# Designing a minibinder against a DUF4286 family protein

The target was a DUF4286 family protein from Bacteroidales.

Target sequence: MIVYNTTFHIHKDIVDECLEYLKNSYIPKASESGILYSPYLRRILDSRNEEGESFSVQFHTRDIDSLNEWVRKEGGALQQDLIGRYKEKIAGFSTLLEDIELPK

Starting binder sequence: MKDEIEELLAEFDEALAEFFDDDDDDGDATLWFEAEAELDEDDRRVRIRASAFFQGPKSKKGRRAFSRETIRRAFELAIENALAQLRQRRQ

Modelled complex:
């Protein structure tokens, strides 16, 4: 299982609107195929400054191949839509995490 | 270890320096960054792949929403937050 996390730093002038867009459009569209699932939207405490603040959108997916397929077919377009909508007022930071179990 | 994260952040800071110090282009541009790190923490091995993107005017003449320092700090916090979530899951 893979954790796909995207953190957005969002300009203070558009935070409320962008959160509504993430909740009502981005997250539903990203989850539509079922490749990404179990969405979470979180505020990152201590991220606020004079310019903006950060929020985490987290999904799960089965494996790297599934994520790569989603990015090719859907994720690229979603990211372009988000960047085109908010332009210089949003920055995105994606992290891909794999939990590697250790022997006890 | 924090050393591997510091190396990742240093790579990102170099990409930011290139993006913010380029005075030749008045148009909007998108920064794309990608790197991987492998961490050993308290008998754990964790693999992380990180990427960053944002759009903004390359020219200092354009109004930027975020300073270079803001972007660097936001990336740093994003990495720390992702690692904290991973550590919490393993407990």
């Amino acid at each position: 299982m893979i954790v796909y996390n995207t953190t957005f730093h969002i300009h203070k002038d558009i935070v409320d609107e962008c959160l509504e867009y993430l909740k009502n459009s981005y997250i539903p569209k990203a989850s539509e195929s079922g490749i990404l699932y179990s969405p979470y939207l979180r505020r990152i405490l201590d991220s606020r400054n004079e310019e903006g603040e950060s929020f985490s959108v987290q999904f799960h997916t089965r494996d790297i191949d599934s994520l790569n397929e989603w990015v090719r077919k859907e994720g690229g377009a979603l990211q372009q839509d988000l960047i085109g909508r908010y332009k210089e007022k949003i920055a995105g930071f994606s992290t891909l995490l794999e939990d590697i179990e250790l022997p006890k | 270890m924090k050393d591997e994260i510091e190396e990742l952040l240093a790579e990102f800071d170099e990409a930011l320096a290139e993006f913010f110090d380029d005075d030749d282009d008045d148009g909007d541009a998108t920064l794309w960054f990608e790197a991987e790190a492998e961490l050993d923490e308290d008998d754990r091995r964790v693999r992380i792949r990180a990427s960053a993107f944002f759009q903004g005017p390359k020219s200092k003449k354009g109004r930027r929403a975020f300073s270079r320092e803001t972007i660097r700090r936001a990336f740093e916090l994003a990495i720390e937050n992702a690692l904290a979530q991973l550590r919490q899951r393993r407990q």

None of these binders was made or tested; all structures and binding effects were predicted.

## Helix 2 and the start of strand 2

The change p.Leu86Tyr yielded a tighter predicted binder and became the parent sequence. In the binder's helix 2, leucine had packed against target Leu97. Tyrosine kept that contact and also reached target Asp99 with a hydrogen bond. Combining a nonpolar ring with a polar tip probably suited these neighbors, although binder Arg90 lost its salt bridge to Asp99.

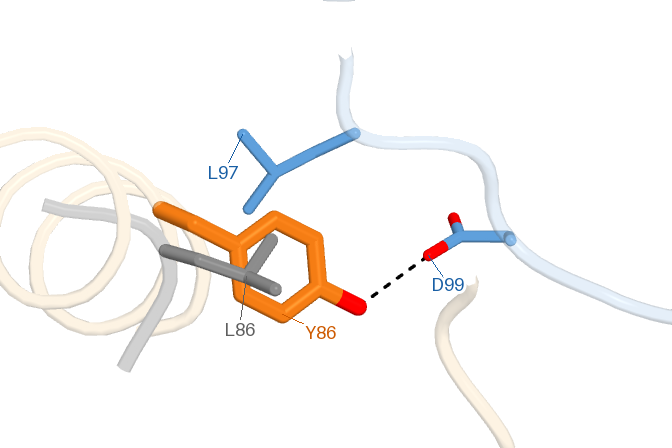
Binder p.Leu86Tyr beside target Leu97 and Asp99, with the old side chain gray, the new one orange and target residues blue. The close-ups each come from a single predicted structure, whose polar contacts are dashed; a bond that most other predictions lack is treated as absent in the text.

With p.Arg47Tyr/p.Gln85Lys in place, the binder was expected to bind far worse than the parent sequence. On strand 2, Tyr47 kept the backbone hydrogen bond to target Glu98 but lost arginine's salt bridge to it and the packing on Ile100. In helix 2, Lys85 gave up hydrogen bonds to target Arg42 and Gln58 and put a positive charge near that arginine. Either change could have hurt.

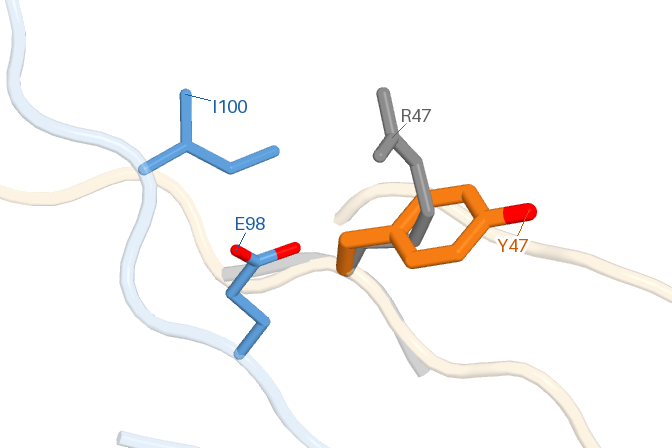
Binder p.Arg47Tyr with target Glu98 and Ile100.

Carrying p.Arg44Asp/p.Arg47Leu/p.Ile48Val, the next design engaged the target far worse in the model. Binder Leu47 still lay against target Ile100, and Val48 against Leu97. However, the salt bridges from binder positions 44 and 47 to target Asp99 and Glu98 disappeared, suggesting that this acidic stretch preferred positive partners.

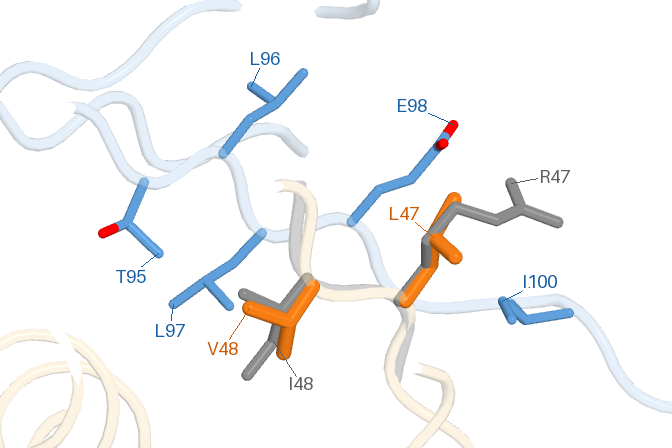
Binder p.Arg47Leu/p.Ile48Val along target Thr95 to Glu98 and Ile100.

The changes p.Arg45Gln/p.Ile48Arg/p.Ser51Val greatly weakened predicted binding. Binder position 45 lost its hold on target Ile100, Arg48 only grazed the Leu97 that isoleucine had packed against, and position 51 lost its backbone hydrogen bond to Ser94. Binder Arg47 also lost its backbone bond to target Glu98, so the pairing of the strands seemed to have loosened broadly.

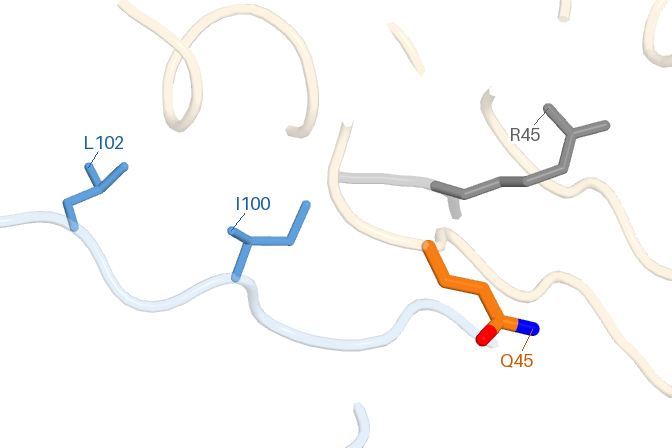
Binder p.Arg45Gln near target Ile100 and Leu102.

The p.Phe12Leu/p.Arg47Glu/p.Ile71Phe variant showed sharply reduced computed binding. It could not be placed reliably on the target, leaving its contacts unknown. Binder Glu47 might have been repelled by target Glu98. Binder Phe12 in helix 1 and Ile71 in helix 2 had only brushed target Phe93, but replacing them could have disturbed the binder's own packing.

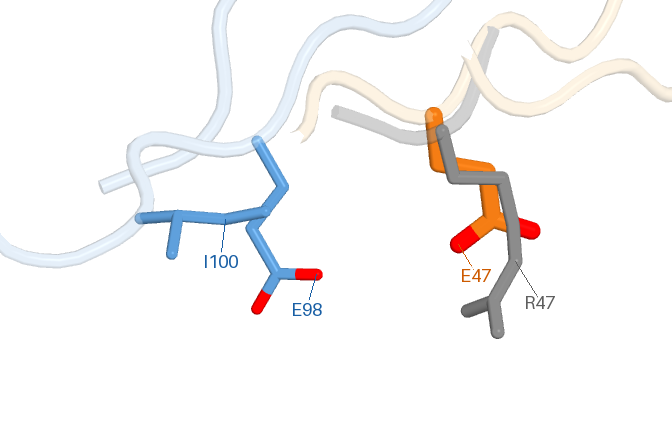
Binder p.Arg47Glu with target Glu98 and Ile100.

The p.Ile48Tyr/p.Gln85Thr variant had poorer predicted binding. Binder Tyr48 retained target Leu97 and added Thr95, while the shorter Thr85 lost the hydrogen bonds to target Arg42 and Gln58. The ring's extra contact did not ensure a gain, and neither change could be blamed alone.

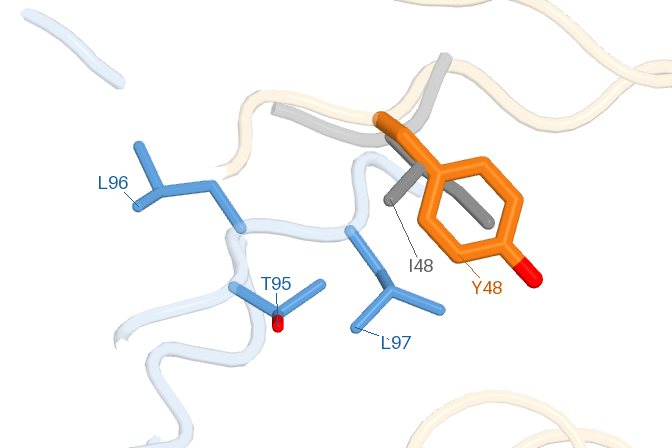
Binder p.Ile48Tyr beside target Thr95, Leu96 and Leu97.

## The flanks of the paired strands

Applying p.Glu38Asn/p.Ala82Gly/p.Arg89Asn yielded a binder predicted to be about equivalent to the parent sequence, which was kept. Asn38 in strand 1 and Gly82 in helix 2 loosened their packing on target Ile100 and Thr95, respectively, while binder Asn89 settled against target Val3. These small losses and gains may have balanced.

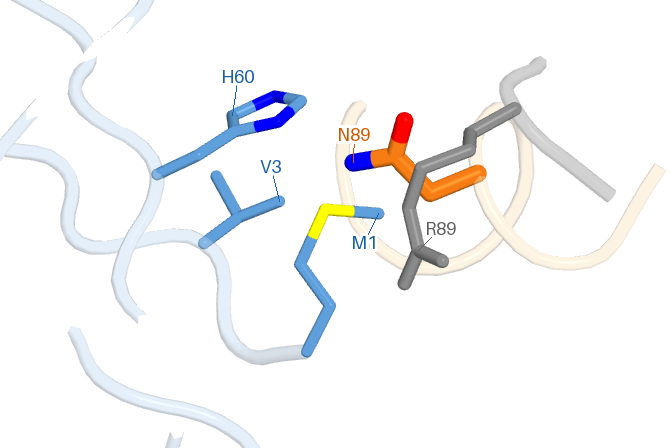
Binder p.Arg89Asn near target Met1, Val3 and His60.

With p.Arg45Pro/p.Ala78Ser in place, the binder was expected to bind much worse. Binder Pro45 kept the backbone bond and packing with target Ile100 and added Leu102, while Ser78 in helix 2 still met target Thr7 and Phe93. The contacts did not explain the drop. Proline's rigidity or a poorly accommodated serine hydroxyl might have contributed.

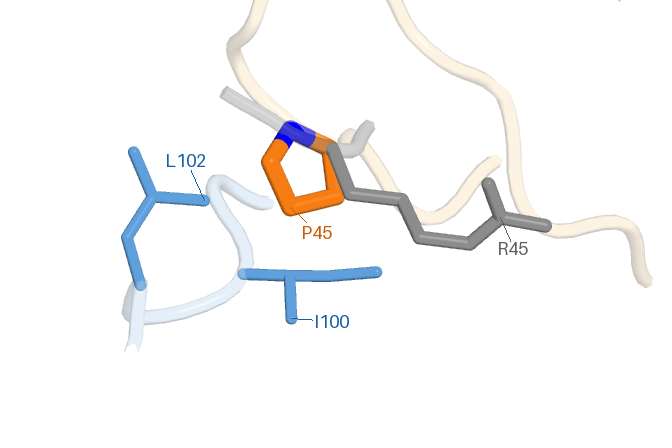
Binder p.Arg45Pro with target Ile100 and Leu102.

With p.Arg73Leu, the modelled target was engaged about as well as by the parent sequence, and the change was not kept. The helix 2 arginine had no stable partner, whereas leucine packed against target Arg48. This added contact on a target loop apparently mattered little.

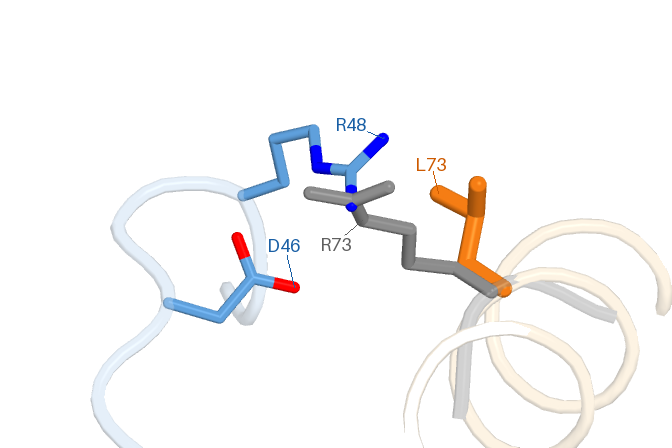
Binder p.Arg73Leu near target Asp46 and Arg48.

## Along strand 2

The changes p.Ala52Ile/p.Leu83Gln/p.Gln85Asn severely weakened computed binding. The bulkier binder Ile52 traded packing on target Phe93 for a backbone bond to Ser94. In helix 2, Gln83 lost leucine's faint contact with target Leu97, and Asn85 lost the hydrogen bonds to Arg42 and Gln58. Binder Arg45, Arg47 and Tyr86 also lost contacts, suggesting a wider shift.

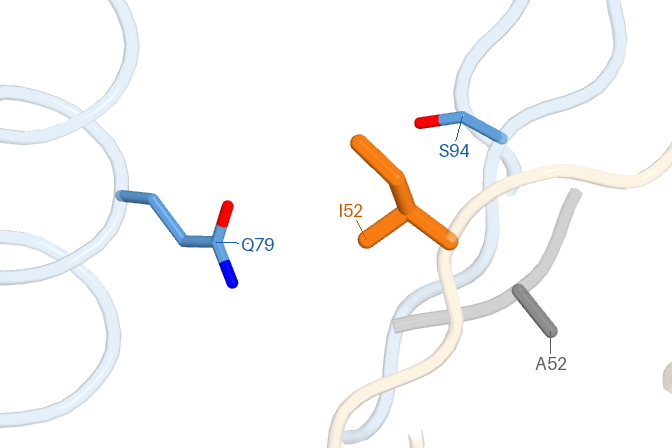
Binder p.Ala52Ile near target Gln79 and Ser94, with the old binder laid onto the new pose.

The p.Arg49Ser/p.Phe53Trp variant showed improved predicted binding and became the parent sequence. Binder Ser49 gave up packing on target Leu96 but preserved the backbone bond to it. Binder Phe53 had touched target Ile83 and bonded to the Gly92 backbone; tryptophan kept both and also packed against Phe8, Gln79, Ile90, Ala91 and Gly92. The larger ring probably filled this mostly nonpolar pocket better, although it was never tried alone.

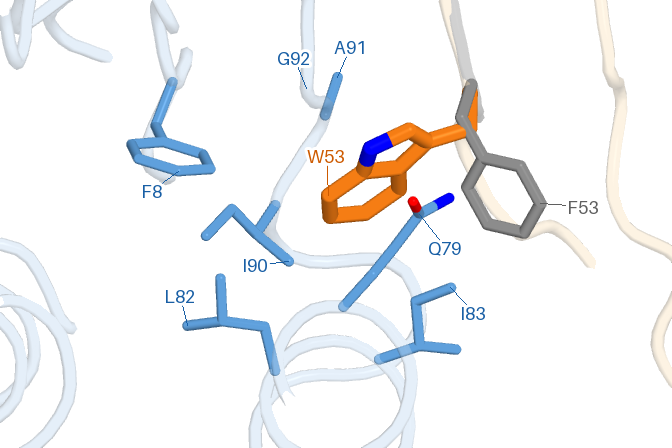
Binder p.Phe53Trp among target Phe8, Gln79, Leu82, Ile83 and Ile90 to Gly92.

The p.Arg44Leu variant had poorer modelled binding. Binder Arg44 had formed a salt bridge with target Asp99, and the neutral leucine found no lasting partner. This isolated change supported a role for the positive charge, in agreement with the earlier design containing Asp44.

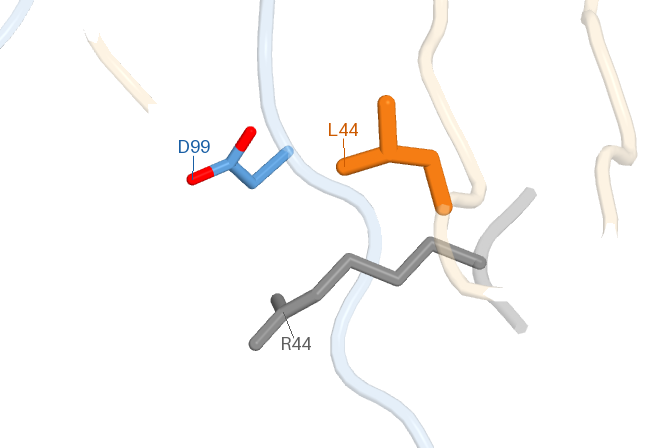
Binder p.Arg44Leu with target Asp99.

Applying p.Glu38Asp/p.Phe54Ala yielded predicted binding much like that of the parent sequence, which was retained. Binder Asp38 still packed on target Ile100, and Ala54 on Ala91, so the ring at 54 seemed dispensable. The salt bridge between binder Arg47 and target Glu98 also vanished without a net cost, a caution against treating it as essential.

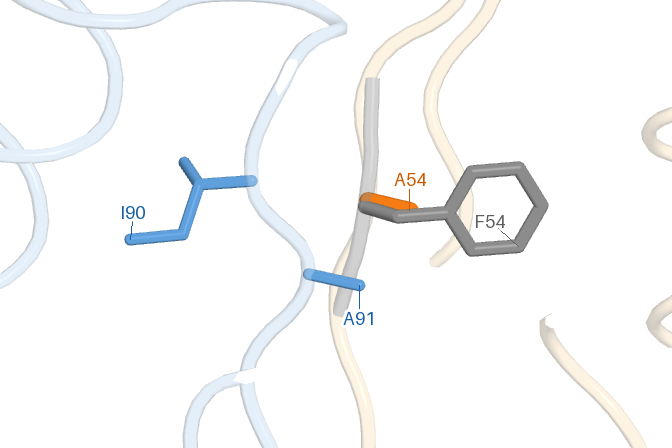
Binder p.Phe54Ala beside target Ile90 and Ala91.

With p.Arg47Pro in place, the binder was expected to bind far worse. Position 47 lost its backbone bond and salt bridge to target Glu98 and its packing on Ile100, and binder Arg45 and Val46 lost contacts too. Proline has no amide hydrogen to donate, and it probably disrupted the strand pairing as well as removing the arginine.

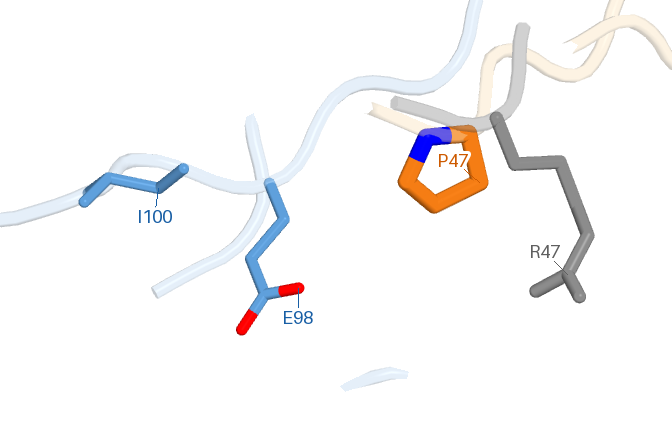
Binder p.Arg47Pro with target Glu98 and Ile100.

## The connecting loop and its neighbors

Carrying p.Ala65Ile/p.Ile71Pro/p.Phe75Met, the next design engaged the target far worse in the prediction, with no dependable binding arrangement. Previously, Ala65 in the binder's loop had rested against target Glu88 and Lys89, and Phe75 against Phe93. Proline at 71 might have distorted helix 2, but the individual effects could not be separated.

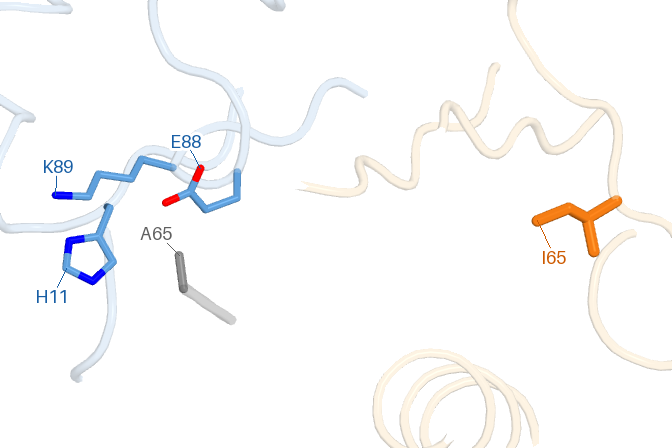
Binder p.Ala65Ile near target His11, Glu88 and Lys89, with the variant laid onto the earlier design's pose.

The changes p.Ile48Leu/p.Arg63Pro/p.Gln85Ala strengthened predicted binding and gave a new parent sequence. Binder Leu48 kept the packing on target Leu97, and loop position 63 had no stable target contact before or after. Ala85 replaced a glutamine that by then only grazed target Arg42 and Gln58. These contacts offered little explanation. Proline may have stiffened the loop and alanine favored the helix; elsewhere, binder Thr70, Leu77 and Arg89 gained contacts with target Asn49, Ser47 and Met1, respectively.

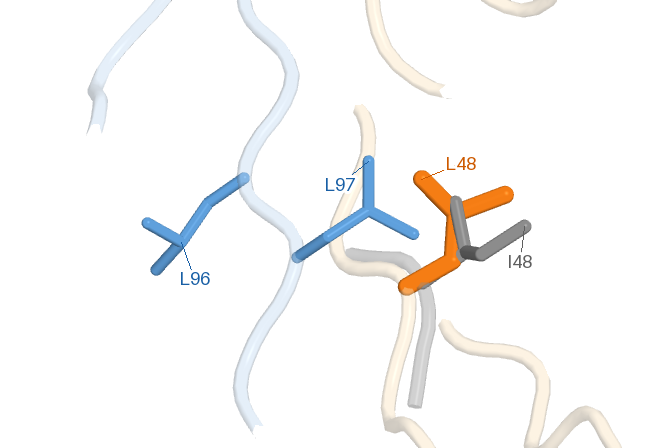
Binder p.Ile48Leu beside target Leu96 and Leu97.

The p.Phe54Trp/p.Gly56Asp/p.Ile79Glu variant showed greatly reduced computed binding. Binder Trp54 kept target Ala91 and added packing and a hydrogen bond to Glu88. Yet Asp56 put a negative charge near that same glutamate, and Glu79 replaced a nonpolar helix 2 residue near target Thr95. Those charges may have outweighed the gain, and binder Trp32 and Leu48 lost their packing on target Ile83 and Leu97.

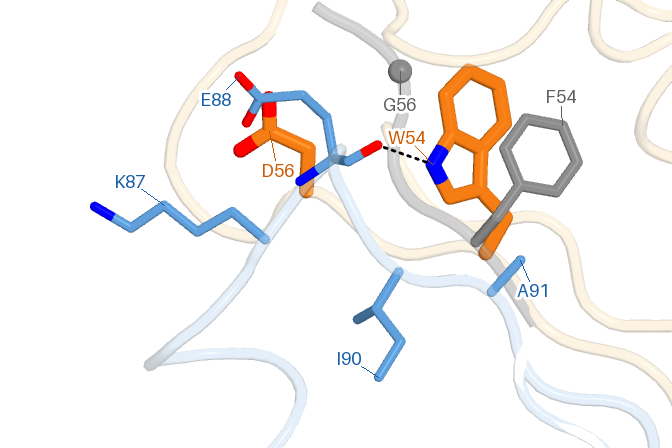
Binder p.Phe54Trp/p.Gly56Asp near target Lys87, Glu88, Ile90 and Ala91.

## The whole interface

The best design carried p.Ile48Leu/p.Arg49Ser/p.Phe53Trp/p.Arg63Pro/p.Gln85Ala/p.Leu86Tyr. It was predicted to bind far better than the starting sequence, with a confidently modelled interface.

Final binder sequence: MKDEIEELLAEFDEALAEFFDDDDDDGDATLWFEAEAELDEDDRRVRLSASAWFQGPKSKKGPRAFSRETIRRAFELAIENALAAYRQRRQ

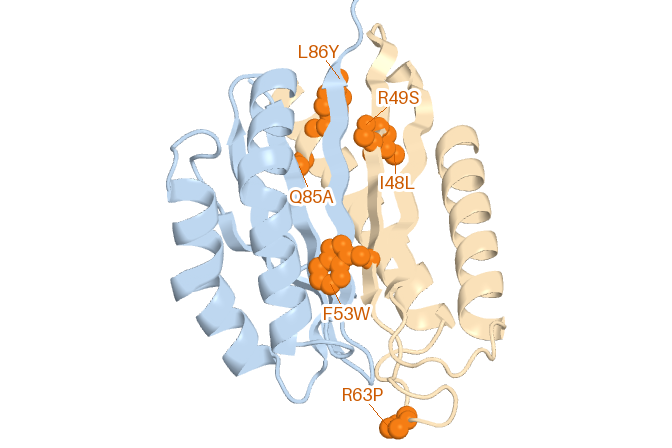
The final complex, with the target pale blue, the binder pale orange and side chains that differ from the start as orange spheres.

The predictions favored an unbroken strand, with binder positions 45, 47, 49, 51 and 53 hydrogen-bonded to the target backbone from Ile100 to Gly92. Along it, they favored arginines at 44 and 47 facing target Asp99 and Glu98, an aliphatic residue at 48 against Leu97, and a large aromatic at 53 in the pocket beside Ile83. In helix 2, they favored tyrosine at 86, reaching both target Leu97 and Asp99. The best model also kept binder Ala52, Ala74, Phe75 and Ala78 around target Phe93, and binder Phe66 against His9 to His11, though none of these was tested alone.

The predictions argued most directly against proline at binder position 47 and against losing the arginine at 44. Less certainly, because the changes came in groups, they disfavored like charges across the interface, proline within helix 2, and polar replacements for nonpolar binder residues at 48, 78, 79 and 83.